Designing a minibinder against FabR

The target was FabR, a helix-turn-helix transcriptional repressor from Pseudomonadota that regulates unsaturated fatty acid synthesis. The sequence used may represent only one domain of the protein.

Target sequence: MSSPRAEQKQQTRHALMSAARHLMESGRGFGSLSLREVTRAAGIVPAGFYRHFSDMDQLGLALVAEVDETFRATLRAVRRNEFELGGLIDASVRIFLDAVGANRSQFLFLAREQYGGSLPIRQAIASLRQRITDDLAADLALLNKMPHLDGAALDVFADRW

The starting design was an 82-residue minibinder with three helices: MREKYRRLLAVLREFAEAQAEGIGDPELRREFEEAVSRGFEELERRFEEAEDSEEWFEVIYSAAGLIWRASDEVLRRLRRRR

Backbone model:
Amino acid sequence: MSSPRAEQKQQTRHALMSAARHLMESGRGFGSLSLREVTRAAGIVPAGFYRHFSDMDQLGLALVAEVDETFRATLRAVRRNEFELGGLIDASVRIFLDAVGANRSQFLFLAREQYGGSLPIRQAIASLRQRITDDLAADLALLNKMPHLDGAALDVFADRW
Amino acid sequence: MREKYRRLLAVLREFAEAQAEGIGDPELRREFEEAVSRGFEELERRFEEAEDSEEWFEVIYSAAGLIWRASDEVLRRLRRRR
């Protein structure tokens, strides 16, 4: 059971993250955002930012973790529907579309920041890409019980041009 | 159901186009944009010729592969340019 103070701190942290996401929905990349813009959009004084993040890179890392959690929640929903609905790929497509639609700024953040100037954010995104690849390979193996699917086929993201 | 696959293909194309926006080097960005455009034009053509959900999914799978391969190529070139 969390304390009221811990709940308020979580709400303020979430407000900063939501403000950054909202600002990026207008088409801006994360690197164009300033601390003051984010705090103003969140209704928080600039000093309040530092209670939650040491700098903008740490906010960016939290946004990467948010994308990771969204992806994991989406996979759990896909697996649940497959288990209950007999493994329908069409249901998985619908679940993915809904997740992207509800979280468009998260996915655009991921796409834009892969090559951005922040090394910690790039490294976090690279780790997320690896986890996505591993999760998808495992899911494809579970969905396809055909004996012909092998590791090379599951390693499609390593298949270079 | 076909329309949901079509929408997913469009979402993947949007993701690839957003990746281009993150490339600072104008020449590399232009090359990436061209590769994405050509790749997705071919995939969209294959999608219109596809007749069942297995074929629609194969196009989606190929689109994800294109995105991944294009991303790796960009990273490879950025390392070499330093």

The site was a largely helical surface of FabR. Binder helix 1 ran along the target from I89 and D90, past V93, L97 and V100, to R104, A111 and R112. Binder helix 3 reached from the target's I89 and L140 to R129 and the loop residue Y115, while helix 2 touched the target's W161.

All structures and outcomes described here were computed by a model that predicts protein structure, and none was tested at the bench. Each variant carried one replacement in the binder and was compared with the baseline, meaning the best design up to that point.

1. S71F scored far below the baseline. The serine, on binder helix 3, had formed a hydrogen bond with the target's Y115, and with phenylalanine in its place the model could not position the binder with confidence. The replacement removed a hydroxyl and put a large ring where a very small side chain had been. Lost hydrogen bonding, crowding or both could have been responsible.

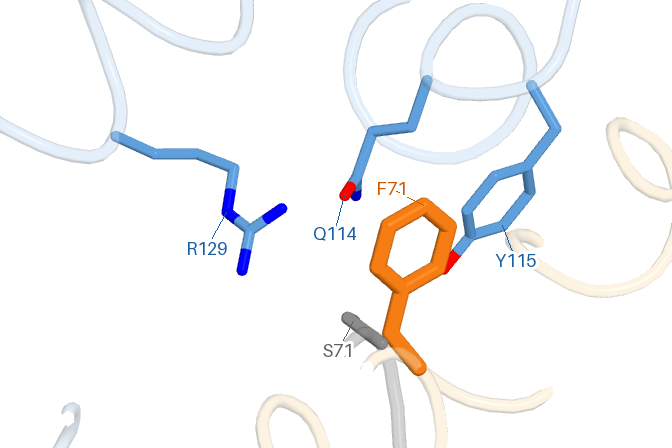
S71F near the target's Q114, Y115 and R129, with the variant laid onto the earlier design's pose; in the close-ups the old side chain is gray, the new one orange and the target's residues blue. Only one of the repeated predictions is pictured each time, with dashes for its possible hydrogen bonds; only those that persist from model to model count as bonds in the text.

2. E14D scored below the baseline. The glutamate on helix 1 had made a salt bridge with the target's R104, whereas the aspartate variant had no reliable pose. Aspartate keeps the negative charge but is one methylene shorter. This suggested that the acid needed glutamate's reach, although aspartate's weaker tendency to form helices may also have contributed.

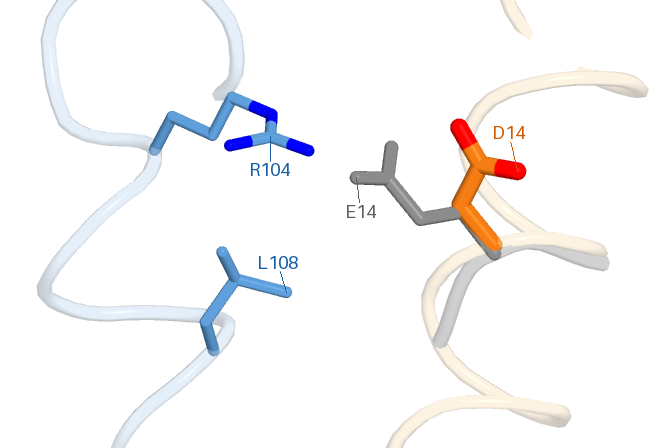
E14D beside the target's R104 and L108.

3. With V11R, the design scored far below the baseline. The valine on helix 1 had rested against the target's V100, and the arginine left the binder's placement uncertain. A long, charged side chain was probably a poor match for this nonpolar patch, where it would be hard to keep hydrated and would bring positive charge near the target's R104.

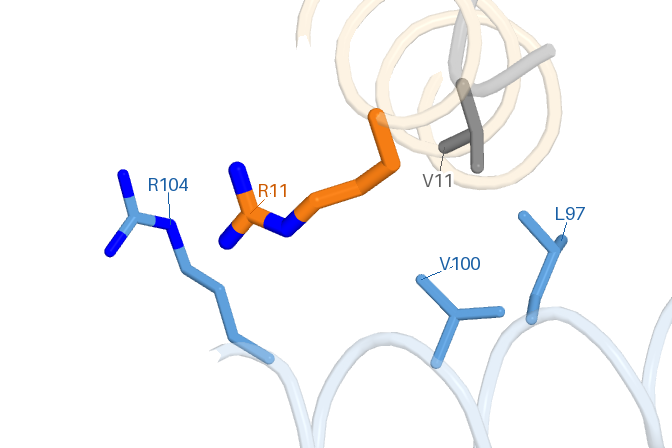
V11R with the target's L97, V100 and R104.

4. L66I scored about level with the baseline, which was kept. Neither leucine nor isoleucine at this helix 3 position touched the target consistently. The pose did shift: the binder's Y61 gained contact with the target's F157, while the binder's F15 lost contact with the target's F107. These changes may have offset each other, leaving no net benefit from exchanging two nonpolar side chains of equal size.

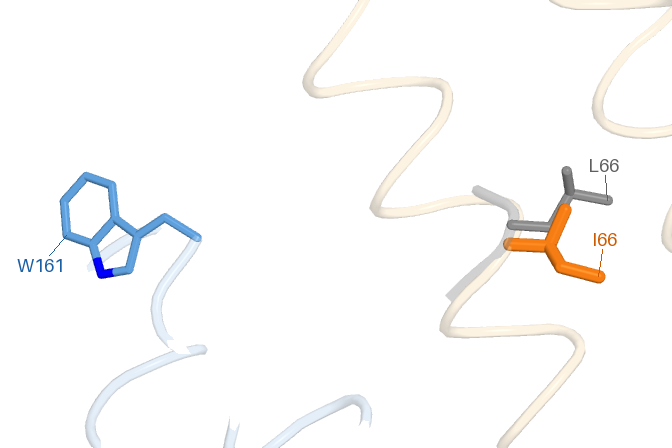
L66I shown with the target's W161.

5. The Q19R variant scored far below the baseline. The glutamine on helix 1 had lain against the target's A111 and hydrogen-bonded to Y115, but the arginine variant yielded no trustworthy pose. Arginine can also donate hydrogen bonds, so the likelier difficulty was its extra length or its full positive charge, in a region that already held the target's R112 and R160.

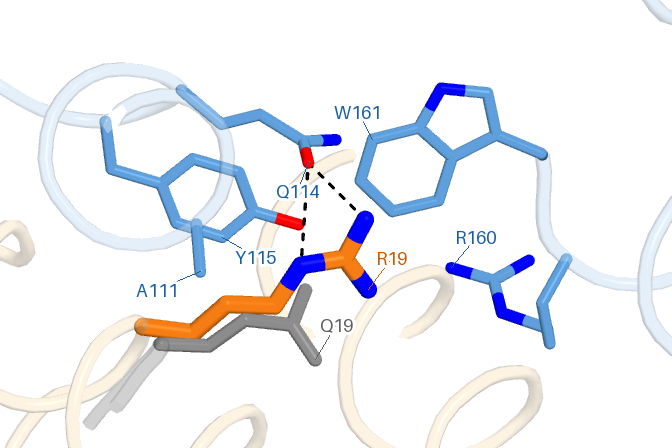
Q19R among the target's A111, Q114, Y115, R160 and W161.

6. D72N scored much the same as the baseline and was not adopted. The aspartate on helix 3 had formed a salt bridge with the target's R129, and asparagine met the same arginine through a hydrogen bond. The two side chains are nearly identical in size and shape, and the amide oxygen can still accept a hydrogen bond from arginine. A negative charge therefore appeared dispensable here while the polar contact survived.

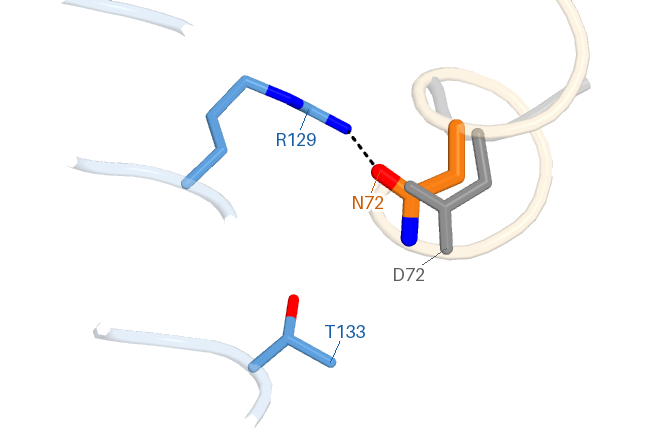
D72N with the target's R129 and T133, the old binder laid onto the new pose.

7. D72Q, at the same position, scored below the baseline. In place of the aspartate's salt bridge, glutamine only grazed the target's R129. On helix 1, the binder's M1 also lost contact with the target's D90, and the binder's V11 with the target's V100. Since neutral asparagine had been tolerated, the extra methylene was a likelier cause than the missing charge. It may have carried the amide out of position for bonding to R129.

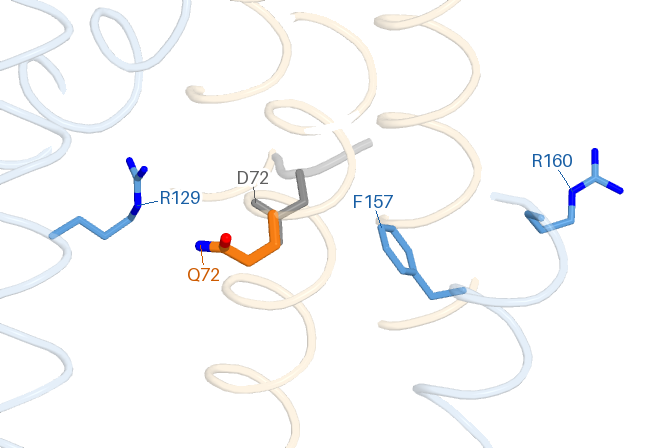
D72Q near the target's R129, F157 and R160.

8. K4L scored above the baseline and replaced it. The lysine, near the start of helix 1, had held its positive charge close to the target's R94. Leucine instead settled against the target's D90, V93, R94 and L97, although the binder's V11 lost contact with the target's V100. The gain plausibly came from both removing a repulsion and adding nonpolar contact. Charged residues have hydrocarbon stems, so even an arginine can offer some surface for a leucine to lie against.

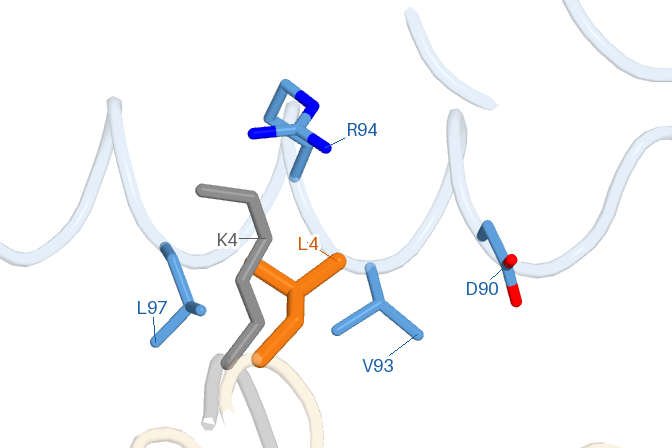
K4L with the target's D90, V93, R94 and L97.

9. L8A, made on the K4L design, scored above it and became the new baseline. The leucine on helix 1 had touched the target's V93, F96 and L97, of which alanine retained only L97. New contacts appeared elsewhere, however. The binder's Y5 formed a hydrogen bond to the backbone of the target's D90, the binder's S53 also bonded to D90, and the binder's F57 reached the target's V93. The smaller side chain may have let helices 1 and 3 seat more closely at this end of the site, outweighing the contacts it gave up.

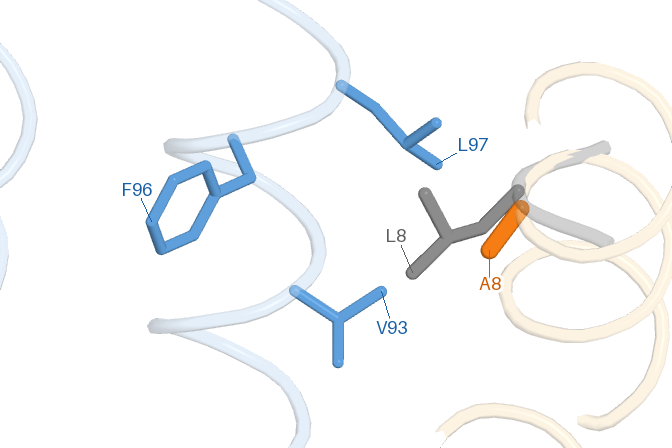
L8A beside the target's V93, F96 and L97.

10. S62Y scored on a par with the baseline, so the serine stayed. That residue, on helix 3, had made no lasting contact with FabR, whereas tyrosine reached the target's L149 and A153. The added contact brought no clear benefit, perhaps because it lay at the margin of the interface.

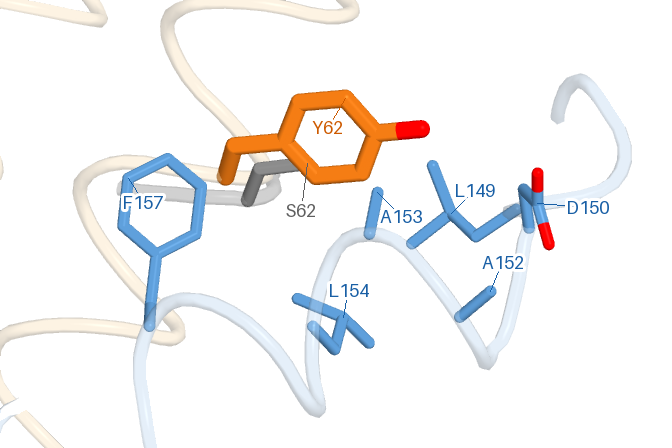
S62Y with the target's L149, D150, A152, A153, L154 and F157.

11. The replacement F57A scored below the baseline. The phenylalanine on helix 3 had spanned the target's I89, V93 and M146, but alanine reached only I89, and the hydrogen bond from the binder's S53 to the target's D90 disappeared. Contacts along helix 1 also changed. The binder's V11 and L12 met the target's F96, with V11 leaving L97, and the binder's F15 traded the target's A111 for V100. The ring seemed to fill a hydrophobic space that a methyl group could not, and the new contacts evidently did not compensate.

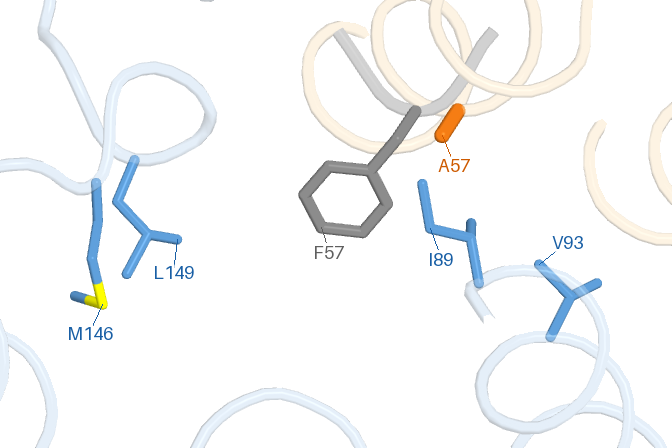
F57A with the target's I89, V93, M146 and L149.

12. Q19H scored above the baseline and was carried forward with K4L and L8A. Histidine preserved the glutamine's contact with the target's A111 and its hydrogen bond to Y115, and it also packed against Q114 and Y115. Nearby, the binder's E14 gained contact with the target's L108, and the binder's F15 exchanged the target's A111 for V100 and F107. A hydrogen bond from the backbone of the binder's W68 to the target's R129 was lost. Compact, flat and usually uncharged, histidine probably supplied both a bonding group and a packing surface without the length or charge of the arginine tried earlier.

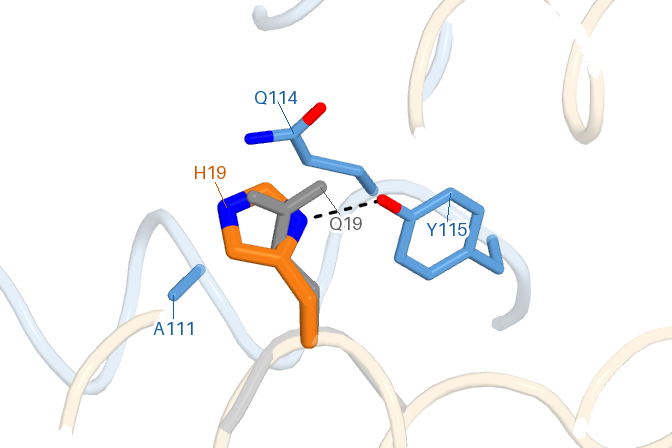
Q19H among the target's A111, Q114 and Y115.

13. W68M scored about even with the baseline, and the tryptophan was retained. On helix 3, it had lain against the target's R129 and I132. Methionine kept the contact with R129 and bonded to it through the backbone, but did not reach I132. The binder's F57 also lost contact with the target's L149, and the binder's L75 with R129. A flexible nonpolar chain seemed an adequate substitute for the ring, with the backbone bond possibly offsetting the lost packing.

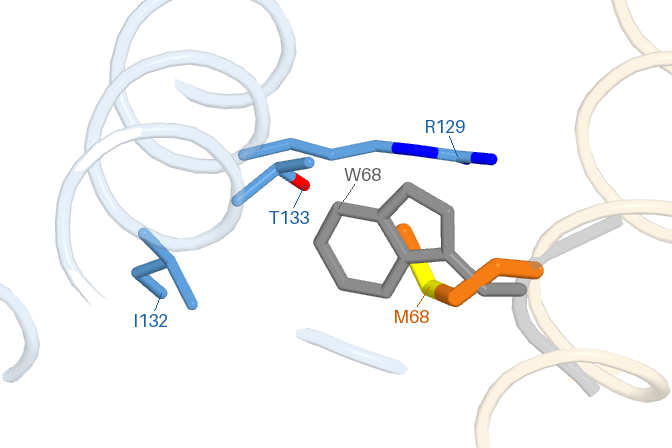
W68M beside the target's R129, I132 and T133.

14. A70I scored far below the baseline. The alanine on helix 3 had only brushed the target's W161, and isoleucine made fuller contact with it. At the same time, the binder's H19 stopped packing against the target's Y115, the binder's S71 lost a hydrogen bond to the target's Q114, and the binder's L75 parted from the target's R129. The bulkier, branched side chain may have acted as a wedge, gaining a local contact while displacing more valuable ones.

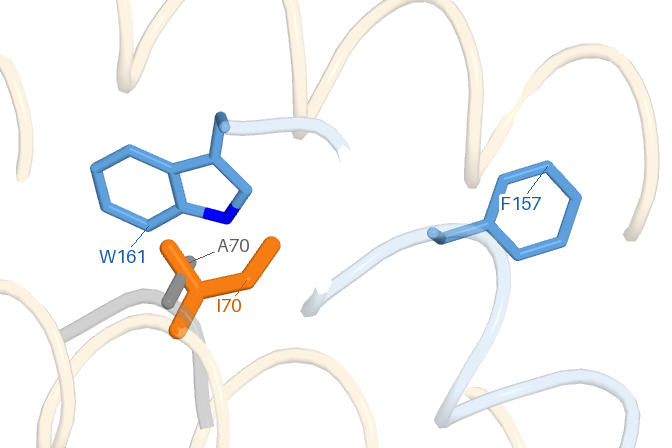
A70I with the target's F157 and W161.

15. For A63V, the design scored neither clearly above nor below the baseline, which stood. Neither side chain at this helix 3 position made steady contact with FabR. The binder's E54 lost contact with the target's M146, and the binder's F57 with the target's L149. The contacts did not explain how the replacement caused those losses.

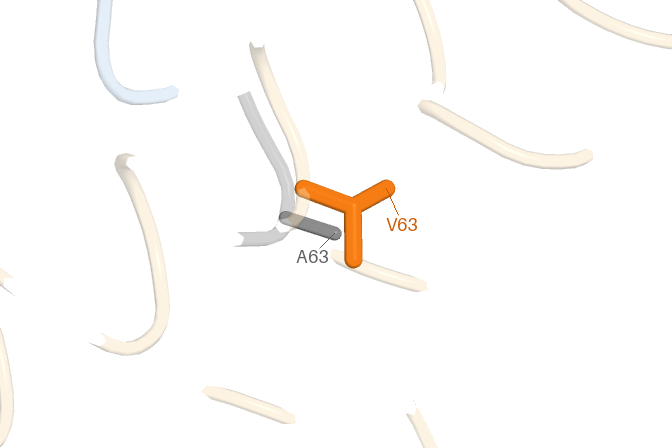
A63V, with no target residue close enough to be drawn.

The best design overall was the one reached in variant 12, combining K4L, L8A and Q19H, all on helix 1. It scored far above the starting design, and its interface was predicted with confidence.

Final sequence: MRELYRRALAVLREFAEAHAEGIGDPELRREFEEAVSRGFEELERRFEEAEDSEEWFEVIYSAAGLIWRASDEVLRRLRRRR

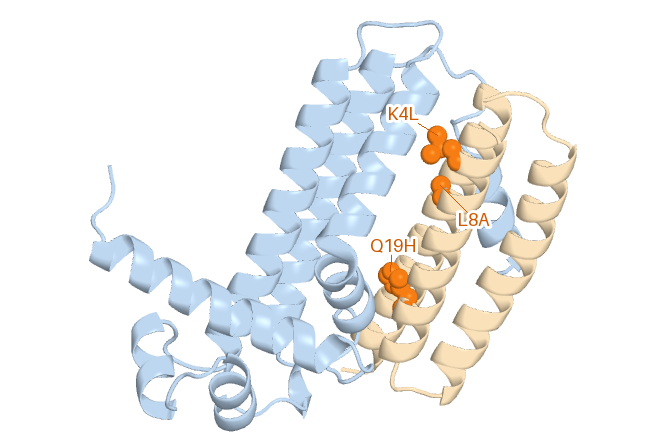
The whole final complex, with the target in pale blue, the binder in pale orange and the side chains that differ from the start as orange spheres.

At the end of the site formed by FabR's I89, V93 and L97, the predictions favored nonpolar side chains of well-matched size. These were leucine rather than lysine at binder position 4, beside the target's R94, a small alanine at 8 and a large phenylalanine at 57. Further along helix 1, they favored valine over arginine at 11, and glutamate over the shorter aspartate at 14, opposite the target's R104. The binder's Y5 and F15 also lay in this part of the modelled interface, but were never varied.

Around the target's Q114, Y115 and R129, the predictions favored compact hydrogen-bonding residues: histidine at binder position 19, serine at 71, and aspartate or asparagine at 72. Position 68 accepted either tryptophan or methionine, and the replacements at 62, 63 and 66 made little difference. The changes to avoid, as modelled, were arginine at 11 or 19, added bulk at 70 or 71, a longer side chain at 72, and shortening 14 or stripping the ring from 57. Extra contact at one residue was no guarantee of a better predicted design, and was best judged alongside what happened across the rest of the interface.